Scientist: The target is a TfoX/Sxy family protein from a Deltaproteobacteria bacterium: MEKPTEAIVRLFHSLIPGDPAVERRSMFGMPCAFVNGQMFLGTFEDSLVLRVGPTRAAALHGEAGLAVFSPPRGGAWKEYLQVSPTLLGDNSRLPGLVDEALTFTAAAPPKKKAAPRRAPKQAPKT

The starting design is a 63-residue minibinder: DEELEQEIKREAWLVFLEMNRKNDGAIDIEAFAAEFNALVRRFGHSERVRRIIRRIIREAFGR

The two are predicted to dock like this:
């Protein structure tokens, strides 16, 4: 039997969009995908995490396998949907939800950049 | 212990996600290390824990 994290990783790779604006990363063994510097599709434990926006996350909350993402600390992340594929029962919805997350996140206003104490000086490449 | 390393990776991943939620753009290794060090106490201060943390941060940030 596959370990839960191996199964979710395989599912993630089957869902990731081919859009060239999507940046893929694997952090700490956890695959994730970004657009405009923000994660729209990622993994947490044996779940997918999708940034679909607060209206859609709230509307979907409570359906089998779907909930507003509530990490172990810090309270609910209202813009993020947690998907448990084991409880969802039918993966046919996942491509559409991923497309929603990409669309929402690509259109979202920029967030505050990490604030360095001193801006690094960079020479132009020639 | 593989179970300890996986627990530490889960916490490191959560820290990274929290930082990404707050900010666009790349999260540098120094900013991440500062946030994660505040959580290291949950795993103890043994040399084994410190070695695991250094390795997973290096691998994640390509150092």
């Amino acid at each position: 039997m596959e370990k839960p994290t191996e199964a979710i990783v395989r599912l993630f790779h089957s869902l990731i969009p081919g859009d060239p604006a999507v940046e893929r990363r694997s952090m700490f063994g956890m695959p994730c995908a970004f657009v405009n510097g923000q994660m729209f599709l990622g993994t947490f434990e044996d779940s997918l995490v999708l940034r679909v926006g607060p209206t859609r996350a709230a509307a979907l909350h409570g359906e089998a396998g779907l909930a507003v993402f509530s990490p172990p600390r810090g309270g609910a992340w209202k813009e993020y949907l947690q998907v448990s594929p084991t409880l969802l029962g039918d993966n046919s919805r996942l491509p559409g939800l991923v497309d929603e997350a990409l669309t929402f996140t690509a259109a979202a206003p920029p967030k505050k950049k990490a604030a360095p104490r001193r801006a690094p000086k960079q020479a132009p490449k020639t | 212990d593989e179970e300890l390393e996986q627990e530490i990776k889960r916490e490191a991943w959560l820290v990274f996600l929290e930082m990404n939620r707050k900010n666009d753009g790349a999260i540098d290794i120094e900013a991440f290390a500062a946030e994660f060090n505040a959580l290291v106490r949950r795993f103890g201060h043994s040399e084994r824990v410190r070695r695991i943390i250094r390795r997973i941060i290096r691998e994640a940030f390509g150092r």

How does it sit?

Colleague: Mostly on its first helix. Binder Trp13, Phe16 and Leu17 cover a hydrophobic patch that includes target Met27, Phe34, Met39, Phe44 and Trp77, while all three helices gather around target Phe28. Binder Arg10 forms a salt bridge with target Glu45, as binder Glu11 and Glu18 do with target Arg73. The loop after helix 1 meets the target's tail near Lys111.

Every structure and interface outcome here is a computational prediction, not a measurement. Each variant is made from the reference, the best design so far, and its edits carry forward only if it is superior.

Scientist: What do p.Ala12Arg and p.Glu18Arg do in helix 1?

Colleague: They are predicted to impair binding. No reliable pose emerges, so any explanation is tentative. Arginine may be too large where Ala12 fits against target Phe28, and reversing Glu18's charge could repel target Arg73.

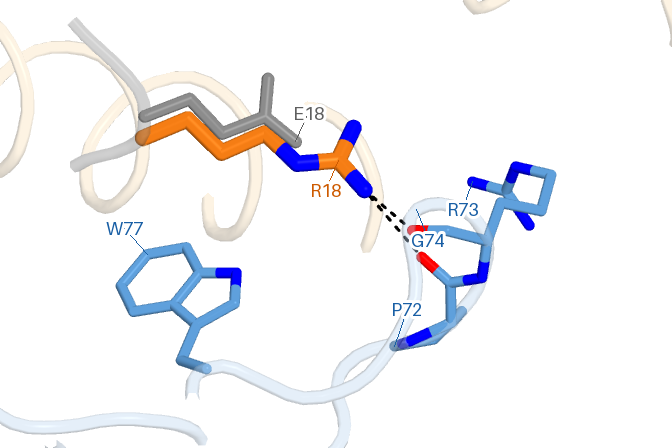
The p.Glu18Arg edit, old side chain gray and new orange, with target Pro72, Arg73 and Trp77 in blue. These views use one predicted model apiece and draw its polar contacts as dashes; the text counts only contacts that most of the models share.

Scientist: And p.Arg10Asp with p.Leu39Met in helix 2?

Colleague: That variant is inferior by the score. Asp10 gives up the salt bridge to target Glu45, whose charge it now shares, and rests on target Met1. The new methionine only grazes target Arg73, which loses its bridge to binder Glu18.

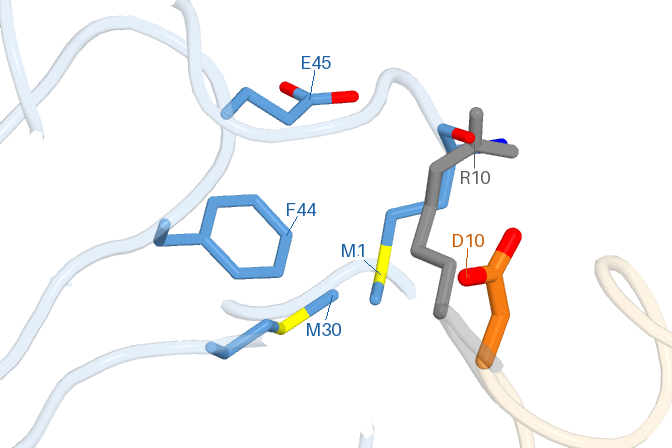
The p.Arg10Asp edit with target Met1, Phe44 and Glu45.

Scientist: How about p.Lys9Ile and p.Arg10Tyr?

Colleague: Predicted binding is reduced. Ile9 keeps lysine's contact with target Phe28, but Tyr10 lies against target Met1 and Pro72. The bridges from binder positions 10 and 18 disappear again, suggesting that this packing cannot replace charge pairing.

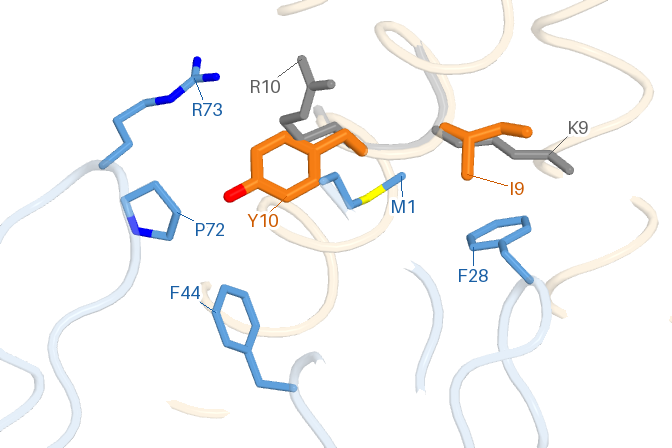
The p.Arg10Tyr and p.Lys9Ile edits with target Met1, Phe28 and Pro72, the old binder overlaid on the new pose.

Scientist: What about p.Arg21Met and p.Asn23Gly, where helix 1 meets the loop?

Colleague: The pair is computed to be unfavorable. Arg21 spans target Trp77 and Tyr80, whereas methionine reaches only the tryptophan. Gly23 lacks asparagine's hydrogen bonds to target Gln38 and Ala114, and its flexibility may loosen the loop.

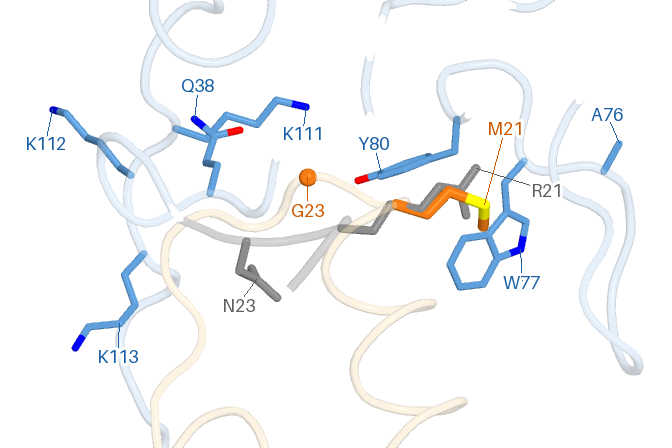
The p.Arg21Met and p.Asn23Gly edits with target Gln38, Trp77, Tyr80 and Lys111.

Scientist: What happens with p.Leu17Phe and, in helix 3, p.Ala60Gln?

Colleague: They are predicted to improve binding, and both enter the reference. Phe17 retains leucine's contacts with target Met39 and Trp77 and adds target Met27, Cys32 and Phe34, apparently filling the hydrophobic patch better. Gln60 keeps alanine's packing against target Phe28 and hydrogen-bonds to the backbone of target Ser26 and Phe28. Either edit, or both, could account for the gain.

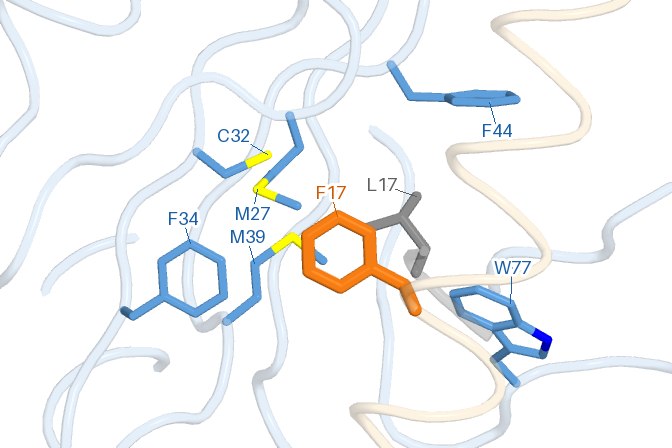
The p.Leu17Phe edit with target Met27, Cys32, Phe34, Met39 and Trp77.

Scientist: And p.Trp13Phe with p.Phe17Gln?

Colleague: They are predicted to destabilize the complex. Phe13 cannot make tryptophan's hydrogen bond to the backbone of target Thr43. Gln17 holds on to target Trp77 alone, and its polar amide probably suits these oily surroundings poorly.

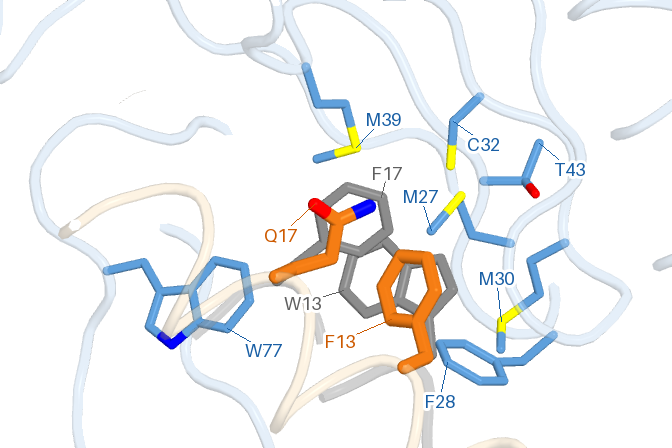
The p.Trp13Phe and p.Phe17Gln edits with target Met27, Met39, Thr43 and Trp77.

Scientist: How do p.Phe17Trp and p.Leu39Ile fare?

Colleague: Predicted binding is greatly reduced. Ile39 touches target Arg73 as leucine does in the reference. Trp17 loses target Cys32, and hydrogen bonds from binder Trp13 and Asn20 vanish, so the larger ring may displace its neighbors.

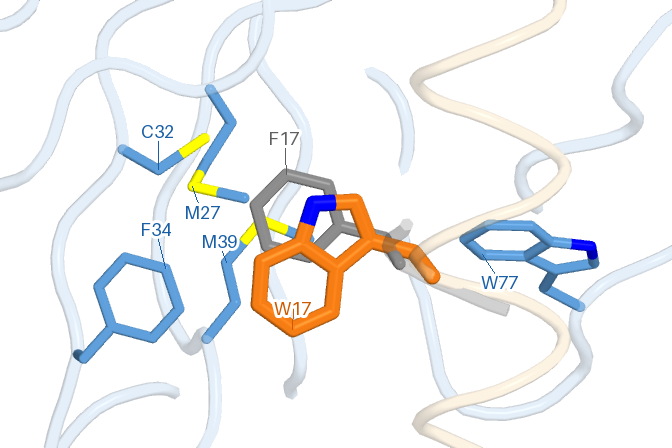
The p.Phe17Trp edit with target Met27, Cys32, Phe34, Met39 and Trp77.

Scientist: What about p.Glu11Gln and p.Asp24Glu?

Colleague: Predicted binding is essentially unchanged, so the reference stands. Gln11 drops the salt bridge to target Arg73, while loop residue 24 moves from target Pro110 and Lys111 to Lys112. That bridge seems dispensable here.

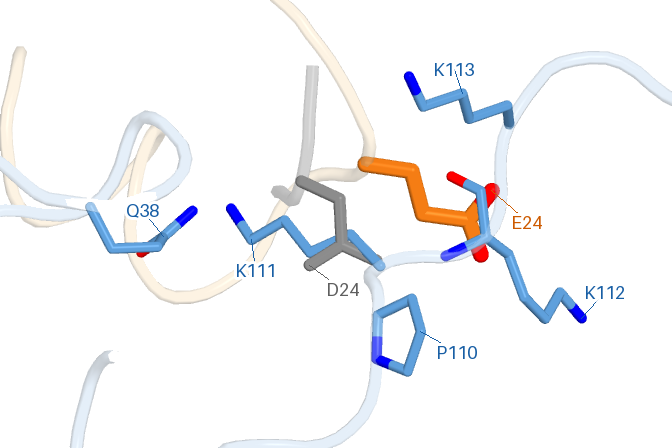
The p.Asp24Glu edit with target Pro110, Lys111 and Lys112.

Scientist: And p.Asn20Leu with p.Lys22Ala?

Colleague: This variant is far inferior by the score. Leu20 trades asparagine's hydrogen bonds with target Gly37 and Gln38 for packing against target Phe34 and Met39. The pose shifts, and binder Arg10 and Trp13 lose some packing. Position 22 only brushes the target's tail either way, which makes leucine the likelier cause.

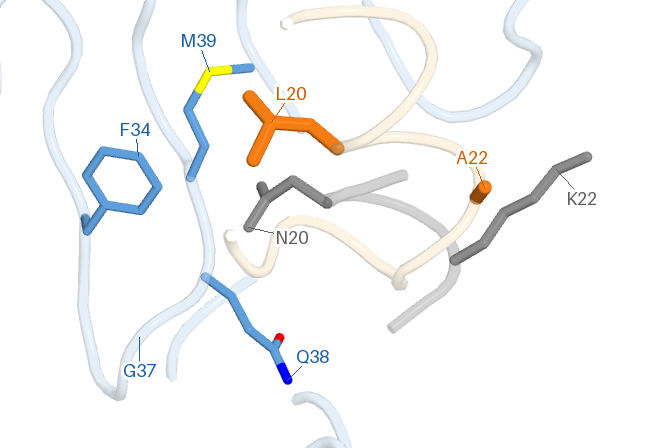
The p.Asn20Leu and p.Lys22Ala edits with target Phe34, Gly37, Gln38 and Met39.

Scientist: What do p.Asn20Glu and p.Gly25Asp do?

Colleague: They are predicted to stabilize the complex and are carried forward. In a shifted pose, Glu20 bonds through its backbone to target Lys111, leaving target Gly37 and Gln38. Asp25 skims the tail where glycine has no lasting contact, and binder Trp13 and Glu18 gain packing. Negative charge may suit the lysine-rich tail, although neither new residue forms a salt bridge.

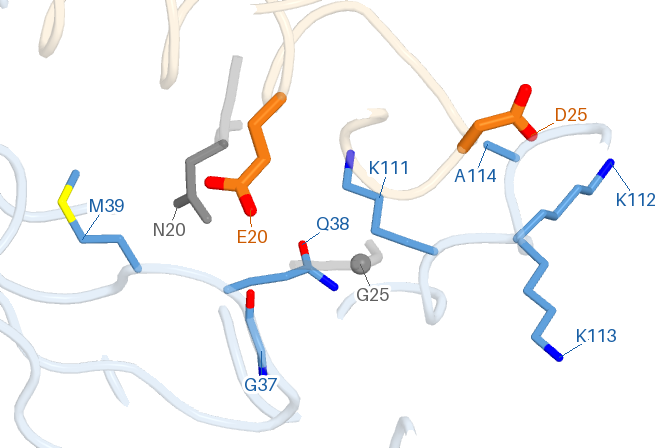
The p.Asn20Glu and p.Gly25Asp edits with target Gly37, Gln38, Lys111, Lys112 and Lys113.

Scientist: How about p.Arg10Lys with p.Trp13Phe?

Colleague: It is about level by the score. Lys10 preserves the bridge to target Glu45. Phe13 loses the bond to target Thr43 and some packing, yet still covers target Met30, Met39 and Phe44. This tolerance suggests that Gln17 is the main liability in the earlier Phe13 variant.

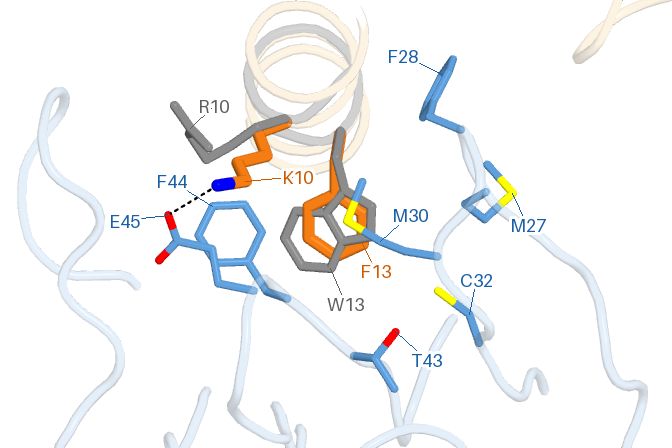
The p.Trp13Phe and p.Arg10Lys edits with target Met30, Thr43, Phe44 and Glu45.

Scientist: And p.Asn37Thr with p.Leu39Ala, both in helix 2?

Colleague: The pair is computed to be favorable and joins the reference. Neither position has a consistent contact with the target before or after, so the contacts do not explain this gain.

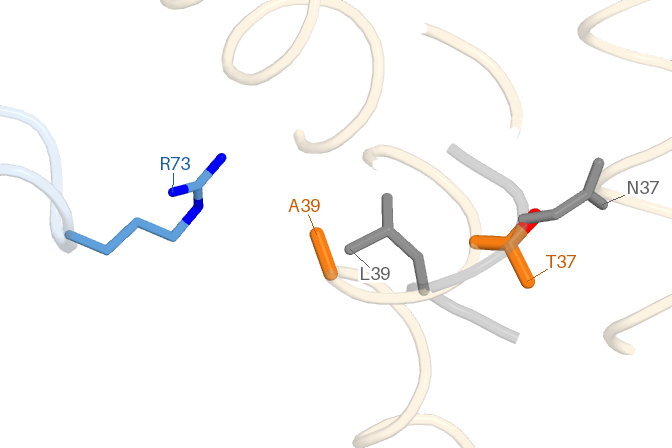
The p.Leu39Ala and p.Asn37Thr edits with target Arg73.

Scientist: What happens with p.Phe17Tyr and p.Asp24Trp?

Colleague: They are predicted to impair binding severely. The pose moves, and Tyr17 hydrogen-bonds to the backbone of target Thr43 while abandoning target Met27, Cys32 and Phe34. Satisfying its hydroxyl may pull the ring out of place. Trp24 also loses aspartate's backbone bond with target Lys112, so both edits may contribute.

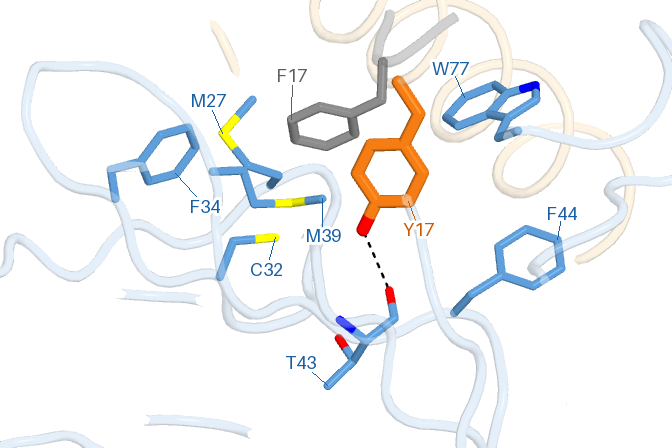
The p.Phe17Tyr edit with target Met27, Cys32, Phe34, Thr43 and Trp77.

Scientist: What about p.Arg10Lys and p.Glu30Pro?

Colleague: Predicted binding is about unchanged. Lysine reproduces arginine's contacts with target Phe44 and Glu45, so either positive side chain seems to serve. Position 30, in helix 2, stays out of the interface.

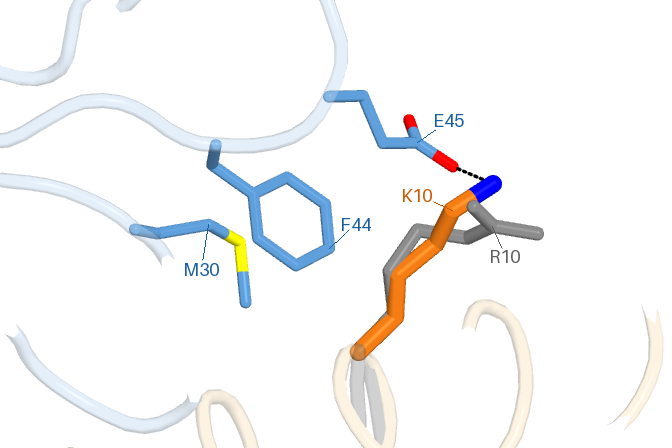
The p.Arg10Lys edit with target Met30, Phe44 and Glu45.

Scientist: And p.Glu20Gln with p.Glu59Asp?

Colleague: They are computed to be roughly neutral. Gln20 keeps the backbone bond to target Lys111 and adds a hydrogen bond to target Gly37, while position 59 in helix 3 remains unengaged. Position 20 apparently needs no charge.

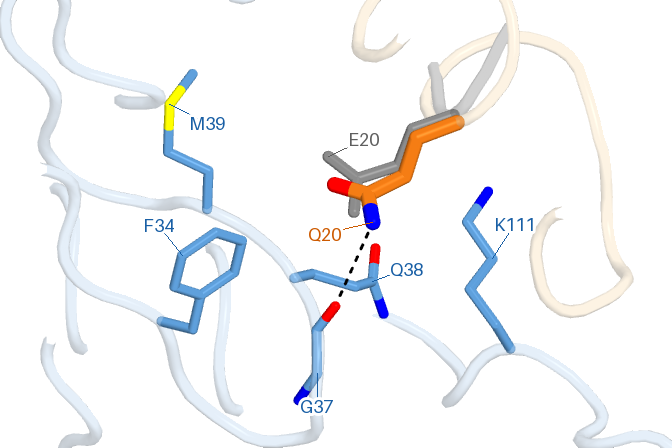
The p.Glu20Gln edit with target Gly37, Gln38 and Lys111.

Scientist: How do the loop edits p.Asp24Glu and p.Ile27Glu fare?

Colleague: They are predicted to destabilize the complex strongly. Glu24 loses the backbone bond to target Lys112. Position 27, previously without a steady partner, forms a salt bridge with target Arg25, but the pose changes and binder Trp13 loses target Thr43, Val49 and Trp77. Since Glu24 is tolerated in an earlier variant, Glu27 may be drawing the binder out of position, though the backgrounds differ.

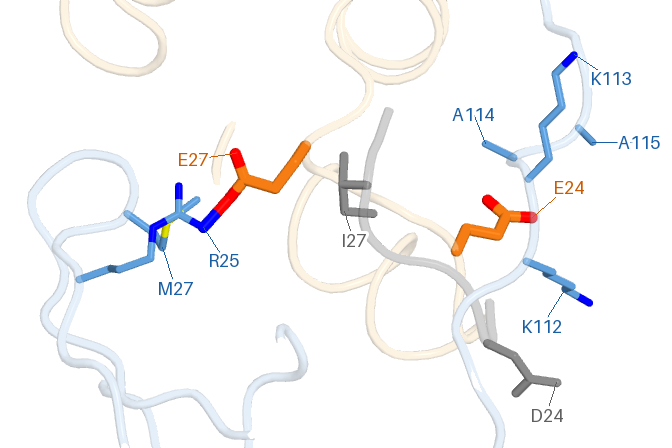
The p.Asp24Glu and p.Ile27Glu edits with target Arg25, Lys112 and Ala114, the old binder overlaid on the new pose.

Scientist: Which design is best overall?

Colleague: The one carrying p.Leu17Phe, p.Asn20Glu, p.Gly25Asp, p.Asn37Thr, p.Leu39Ala and p.Ala60Gln. It is far superior to the start by the score, with a confidently predicted interface: DEELEQEIKREAWLVFFEMERKNDDAIDIEAFAAEFTAAVRRFGHSERVRRIIRRIIREQFGR

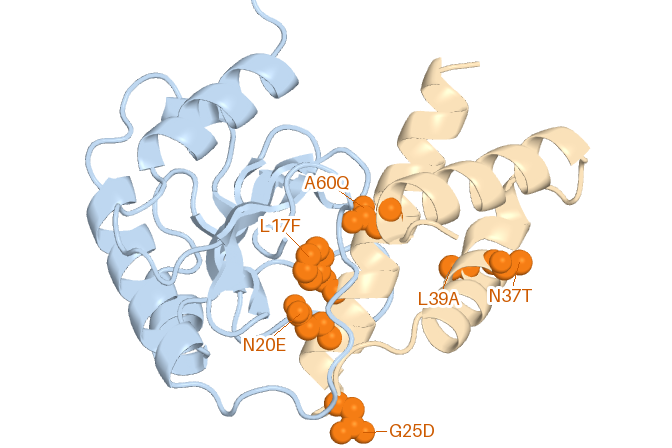
The final complex, target pale blue and binder pale orange, with side chains that differ from the start as orange spheres.

Scientist: So what does this target want from a binder?

Colleague: The predictions favor an aromatic center on helix 1 against the hydrophobic patch: phenylalanine at 17, and tryptophan or phenylalanine at 13. Around it, they favor a positive residue at 10 for target Glu45, arginine at 21 across target Trp77 and Tyr80, and glutamine at 60 for the backbone near target Phe28. Toward the target's tail, they favor glutamate or glutamine at 20 and an acidic loop that keeps its backbone bonds.

They disfavor variants with glutamine, tyrosine or tryptophan at 17, leucine at 20, arginines at 12 and 18, or glutamate at 27. Because the edits come in pairs, these preferences are inferences, but new contacts repeatedly fail to help predicted binding when helix 1 loses existing ones.